The target is a DUF3347 domain-containing protein from Bacteroidota.

Target sequence: MKILKKLALMLSLALASVYTNALPAPNTSVDKIVNAYLSVKNALVSGDGNVVKIKAKDLLAALSAKPEAGLTPEQQKVLAKYQEKLIFDSRHMSETADIEHQREHFANLSKNMFEVLKGAKLNTATIYEQYCPMKKAYWLSESNQIKNPYYGDKMLTCGKVTETLAPAK

Starting binder: MLEKLKSLSYEELKEAFKEQVKEDEDFYELFEFYKNDNGGLEDADDFANPFDKEDLTIVFNFFLQEVERKRQ

The two are predicted to dock like this:
């Protein structure tokens, strides 16, 4: 049955072609930046300054890498505007295990990260901007459930969602 | 408890917060501990007034939950 094997092969090639065309650069440098940021946030929720230090190094590396060819000129301009500020806070968080010092830098990091994601429309999944009234500081989360990175277990559920960034279409 | 706080007007909520600071020693201790995170404000009015109603509800409920947790 040679005809059936040829049809199966052609179908496999067509699926591979459709699959390739349907998945634009999902491994962009921005996806790595966002995932590394979220890893830092989750480490702060756990309250382990040594893990935060490690995750901040990963974020710093992602921010320092050259962007892949997948950003428009406008997206590159927005990222370039905030990149030095993002690097500054990530570096400081990566140089200490002091959780309180890390949380101070994280407030600025989160503010600047939000401006990048909103201004360049770079998030590929829903991102929630959240706010802690006690710290008067924001963070970004992959979940609409409140897990506070500024207080961890002491105030785990203290906060609110202030804005939702739908993924770029 | 959160539903009770949500049912208050903003002015009622501020008065209730001030009353809790005044009348409940455990609540007062939390207030004193956390006021330094808000720039070292001197009293419950200075602490509560900068919050809008939604934010004060969140903070007040948190303090009530933390007091209850420590008593158990």

Every structure and every change in binding described here is computed, not measured.

Problem 1. Up, down or flat: predicted binding after the binder mutations Tyr34→Leu + Pro50→Glu?

Solution. Up, so this candidate becomes the current lead. In helix 3, Tyr34 rests against target Met134 and Tyr151, whereas Leu34 meets target Met155. In helix 4, Glu50 forms a salt bridge with target Lys136, where proline has no lasting partner. The nonpolar fit, the charge pair or both could be responsible.

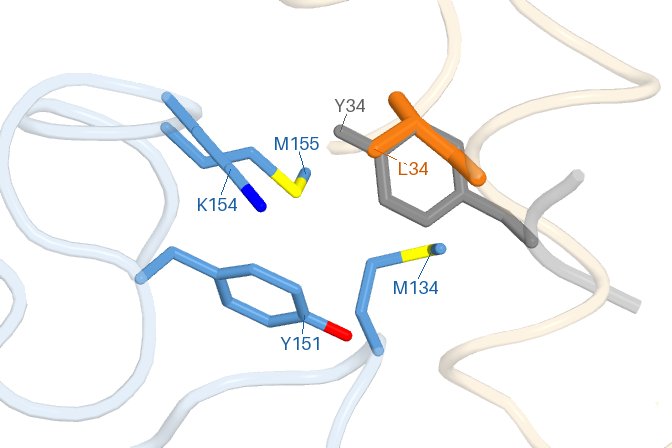
Tyr34→Leu, with the old side chain gray, the new one orange, and target Met134, Tyr151, Lys154 and Met155 blue. Dashes in these pictures mark polar contacts in a single prediction; a bond that most other predictions lack is treated as absent in the text.

Problem 2. Claim: the Phe62→Asp candidate is predicted to bind better than the current lead. Agree or disagree?

Solution. Disagree; it is about equal, and Phe62 stays. Both side chains reach from helix 5 to target Met155 and Cys158. Aspartate adds hydrogen bonds to target Thr157 and the Cys158 backbone, but the cost of partly burying a charge may cancel their benefit.

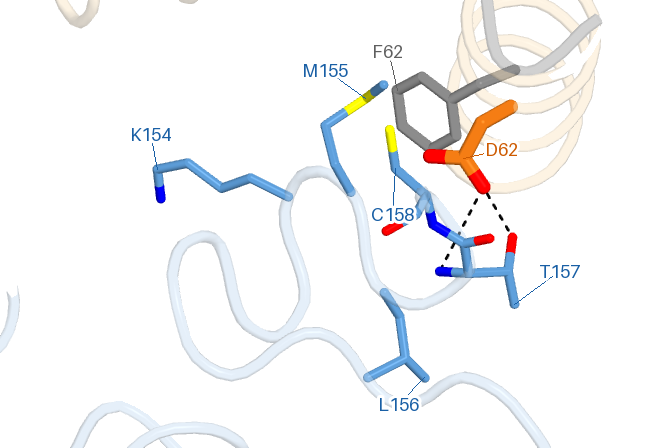
Phe62→Asp beside target Met155, Thr157 and Cys158.

Problem 3. Going by predicted binding, would I regret ordering Asn38→Phe + Asp55→Val + Phe62→Ile?

Solution. Probably; modelled binding gets worse, and the candidate is dropped. In the current lead, Asn38 touches target Met134, Asp55 pairs with target Lys160, and Phe62 meets target Met155 and Cys158. The candidate cannot be placed reliably on the target, so its contacts are unknown. Valine cannot keep the salt bridge, but any of the mutations could contribute.

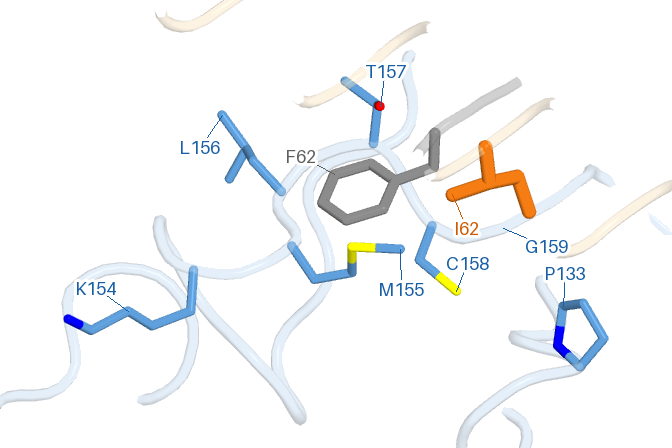
Phe62→Ile with target Pro133, Met155, Thr157 and Cys158.

Problem 4. Does Phe62→Ala weaken predicted binding?

Solution. No, it greatly strengthens it in the model, giving a new lead. Alanine still touches target Met155 and Cys158, while binder Leu34 gains target Met134 and Tyr151, although binder Asn38 loses Met134. A methyl group seems sufficient here, and removing the ring may let the helices settle better against the target's loops.

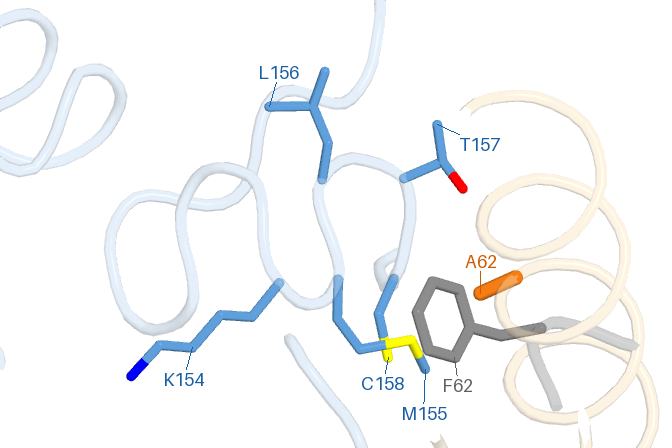
Phe62→Ala near target Met155, Thr157 and Cys158.

Problem 5. How does Leu30→Phe + Phe51→Ser + Gln65→Lys stack up against the current lead on predicted binding?

Solution. Behind it, so none is kept. Phe30 leans on target Met155, which leucine only grazes. However, Ser51 gives up the ring's nonpolar contact with target Pro133 and Met134, and Lys65 loses glutamine's hydrogen bond to target Thr157. These losses plausibly outweigh the gains, though their shares cannot be separated.

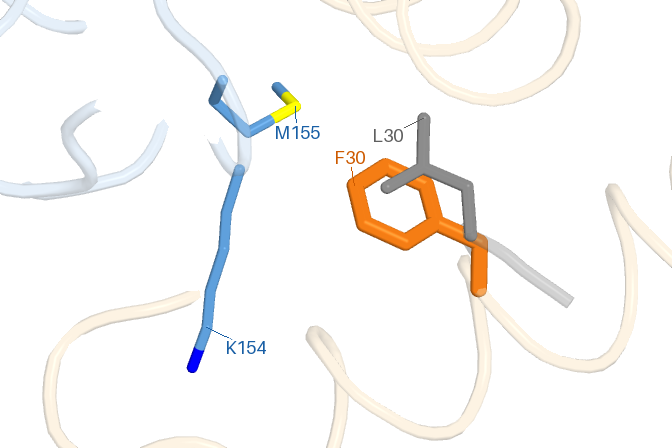
Leu30→Phe beside target Lys154 and Met155.

Problem 6. Up, down or flat: computed binding after Phe51→Trp?

Solution. Flat, and Phe51 remains. Either ring at this loop position covers target Pro133 and Met134. Tryptophan adds a hydrogen bond to the Pro133 backbone without clear benefit, suggesting that the shared nonpolar contact matters more.

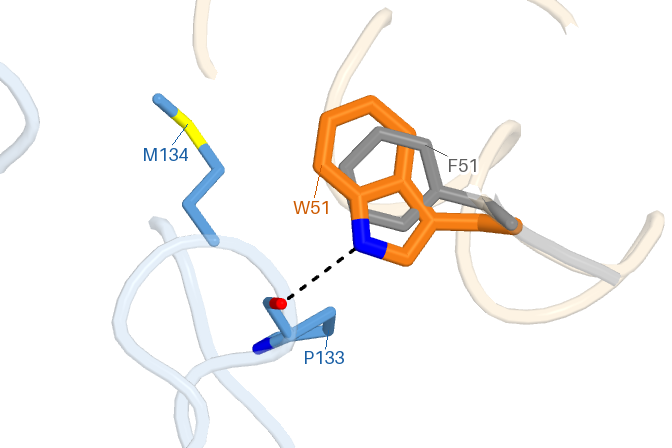
Phe51→Trp with target Pro133 and Met134.

Problem 7. Claim: Phe63→Met gives a better predicted binder than the current lead. Agree or disagree?

Solution. Agree, by a wide margin, and it takes the lead. Both residues contact target Met155, so the visible changes lie across the interface in helix 3. Binder Phe33 now meets target Tyr151, and binder Asp37 gains a salt bridge to target Lys135 and a hydrogen bond to Tyr151. Replacing a rigid ring with a flexible chain may allow this seating.

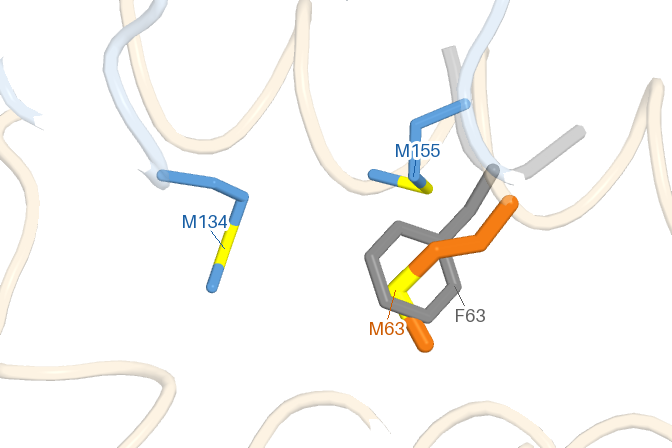
Phe63→Met near target Met134 and Met155.

Problem 8. Is Ala62→Met + Glu66→Met + Arg69→Lys something I'd regret ordering, on predicted binding?

Solution. Probably; computed binding gets far worse, and the current lead stands. Met62 reaches the same target residues as alanine, Met66 shifts from target Lys154 to Met155, and Lys69 loses arginine's contact with target Asp153. Binder Phe33 and Leu34 also leave target Tyr151. Renewed bulk at 62 may push the binder outward, but this candidate does not isolate it.

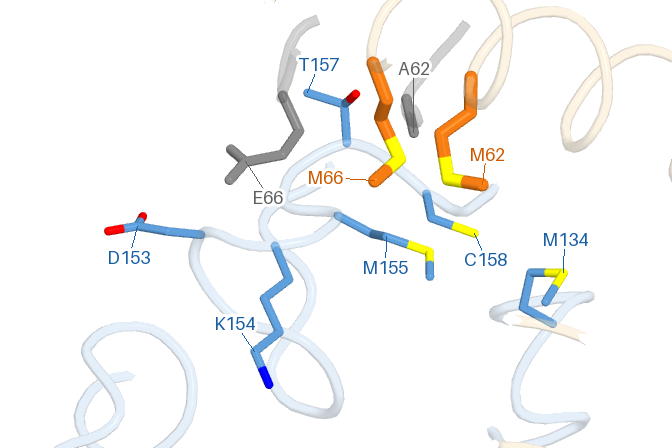
Ala62→Met + Glu66→Met among target Asp153, Lys154, Met155 and Cys158.

Problem 9. Is Asn38→Met + Met63→Ala + Glu66→Lys expected to weaken binding?

Solution. No, it is predicted to strengthen it, and all three carry forward. Met38 lies against target Met134, which asparagine only brushes, and Ala63 still reaches target Met155. Lys66 replaces a negative charge near target Asp153 with a salt bridge, and binder Arg69 now bonds to that aspartate's side chain and backbone. Better charge matching and nonpolar contact could both contribute.

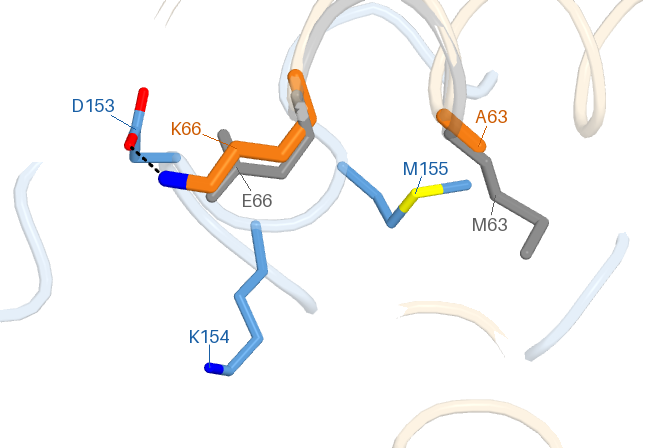
Met63→Ala + Glu66→Lys with target Asp153, Lys154 and Met155.

Problem 10. How does Phe33→Tyr compare with the current lead on modelled binding?

Solution. Roughly level, so it is not adopted. Phenylalanine touches target Tyr151 and Lys154, while tyrosine keeps only Lys154. The added hydroxyl finds no steady hydrogen bond, and the lost contact appears to cost little.

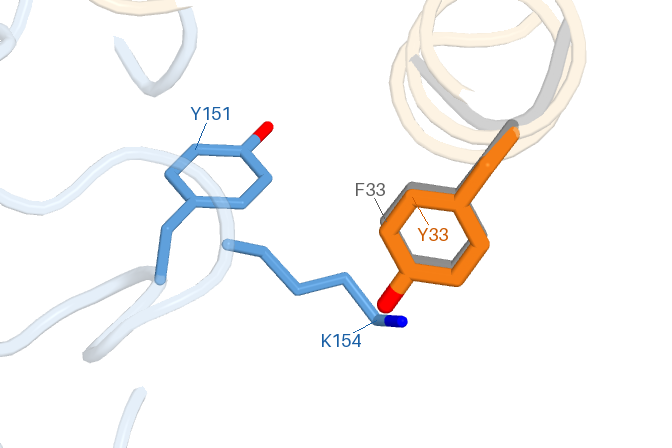
Phe33→Tyr beside target Tyr151 and Lys154.

Problem 11. Up, down or flat: expected binding after Gln65→Asn?

Solution. Flat, and Gln65 stays. The shorter amide fits less closely against target Thr157 but retains the hydrogen bond, which may be the useful part of the interaction.

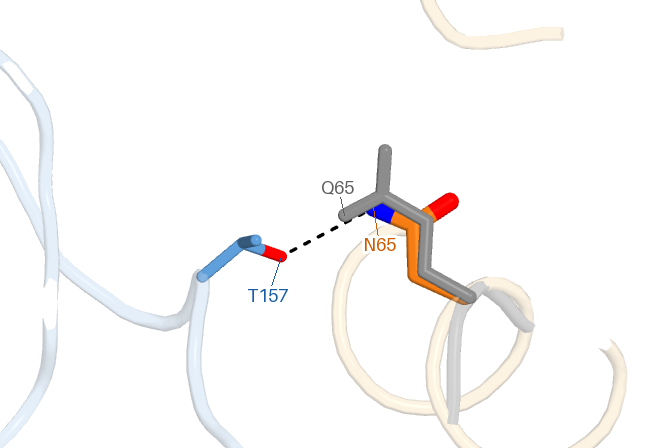
Gln65→Asn next to target Thr157.

Problem 12. Claim: the Phe33→Gln candidate beats the current lead on predicted binding. Agree or disagree?

Solution. Disagree; it is about equal and is set aside. Glutamine loses target Tyr151 and only skims Lys154. Binder Asp37 trades its bonds to target Lys135 and Tyr151 for a salt bridge with Lys154, and escapes the like charge of target Glu100. These changes may balance out.

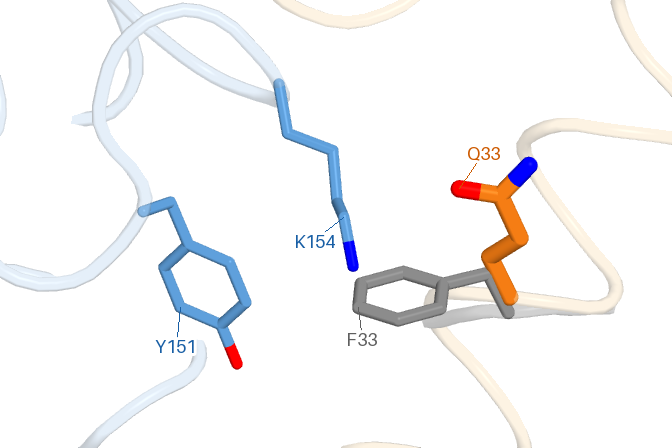
Phe33→Gln with target Tyr151 and Lys154.

Problem 13. Would the binding prediction make me regret ordering Leu34→Tyr?

Solution. Probably; modelled binding falls, so Leu34 is retained. Leucine fits among target Met134, Tyr151 and Met155. Tyrosine keeps the methionines and hydrogen-bonds to the target's Lys154 backbone, but loses Tyr151. Binder Ala62 also parts from target Thr157, and binder Ala63 from target Met155, suggesting that the larger ring props helix 5 away.

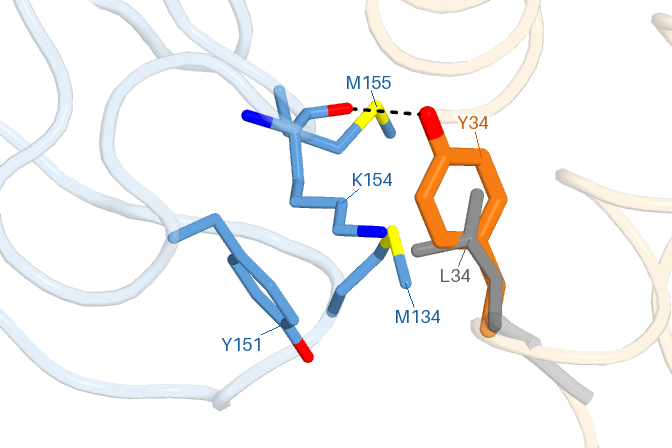
Leu34→Tyr among target Met134, Tyr151, Lys154 and Met155.

Problem 14. Does Lys18→Arg + Lys66→Gln + Val67→Ile weaken computed binding?

Solution. No, it looks unaffected, and the current lead is unchanged. Binder positions 18 and 67 have no persistent target partner before or after. Gln66 still touches target Lys154 but loses the salt bridge to Asp153. That bridge may be dispensable because binder Arg69 also engages this aspartate.

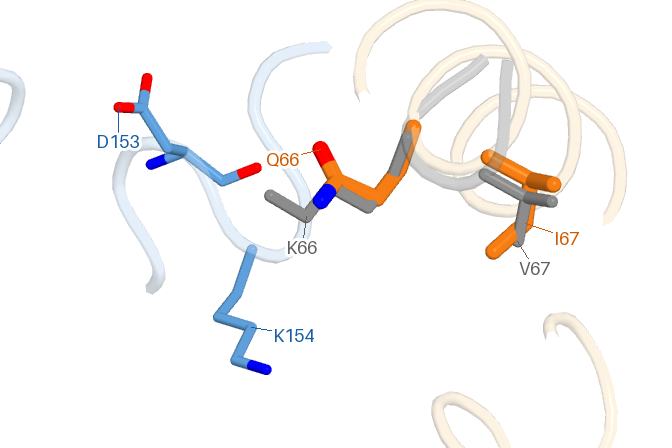
Lys66→Gln + Val67→Ile with target Asp153 and Lys154.

Problem 15. Where does Phe33→Ala stand against the current lead on predicted binding?

Solution. Roughly level, and Phe33 is kept. Alanine gives up the ring's contacts with target Tyr151 and Lys154, while binder Leu34 picks up Lys154. Together with the tyrosine and glutamine results, this suggests that position 33 contributes little of its own.

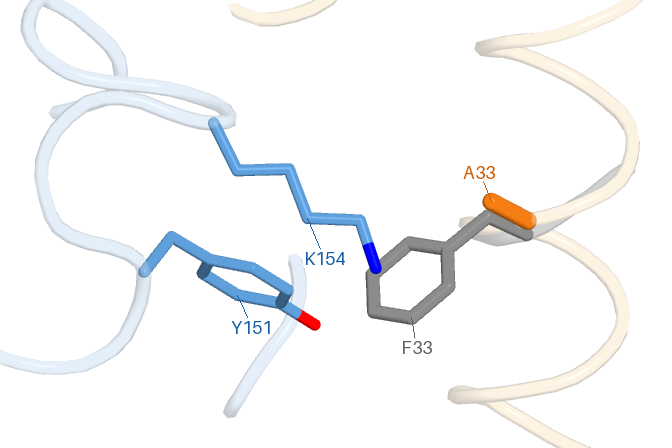
Phe33→Ala near target Tyr151 and Lys154.

The best design overall is the candidate from Problem 9, predicted to bind far better than the start. It carries Tyr34→Leu + Asn38→Met + Pro50→Glu + Phe62→Ala + Phe63→Ala + Glu66→Lys.

Final binder: MLEKLKSLSYEELKEAFKEQVKEDEDFYELFEFLKNDMGGLEDADDFANEFDKEDLTIVFNAALQKVERKRQ

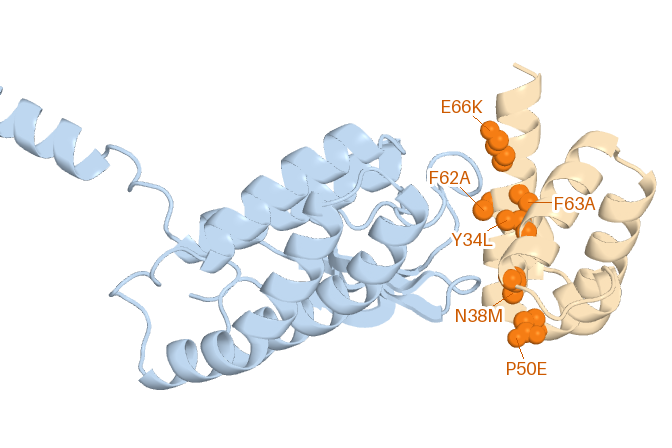
The final complex, with the target pale blue, the binder pale orange and side chains that differ from the start as orange spheres.

The predictions favor a compact nonpolar surface against target Pro133, Met134, Tyr151 and Met155. The clearest preferences in the binder are leucine over tyrosine at 34, alanine over phenylalanine at 62, and methionine over phenylalanine at 63. Alanine at 63 and methionine at 38 are supported only as part of a combination. Binder Phe51 and Val59 complete the patch.

Around it, the favored design matches the target's polar groups: binder Glu50 with target Lys136, binder Glu54 and Asp55 with target Lys160, binder Asp37 with target Lys135, and binder Lys66 and Arg69 with target Asp153. An amide at binder 65 hydrogen-bonds to target Thr157. Binder position 33 is tolerant, and 66 appears to accept glutamine.

The predictions argue against aromatic bulk at binder positions 34, 62 and 63 and, less certainly, against removing the ring at 51, the acid at 55 or the arginine at 69. On this target they reward a close fit more reliably than an extra hydrogen bond.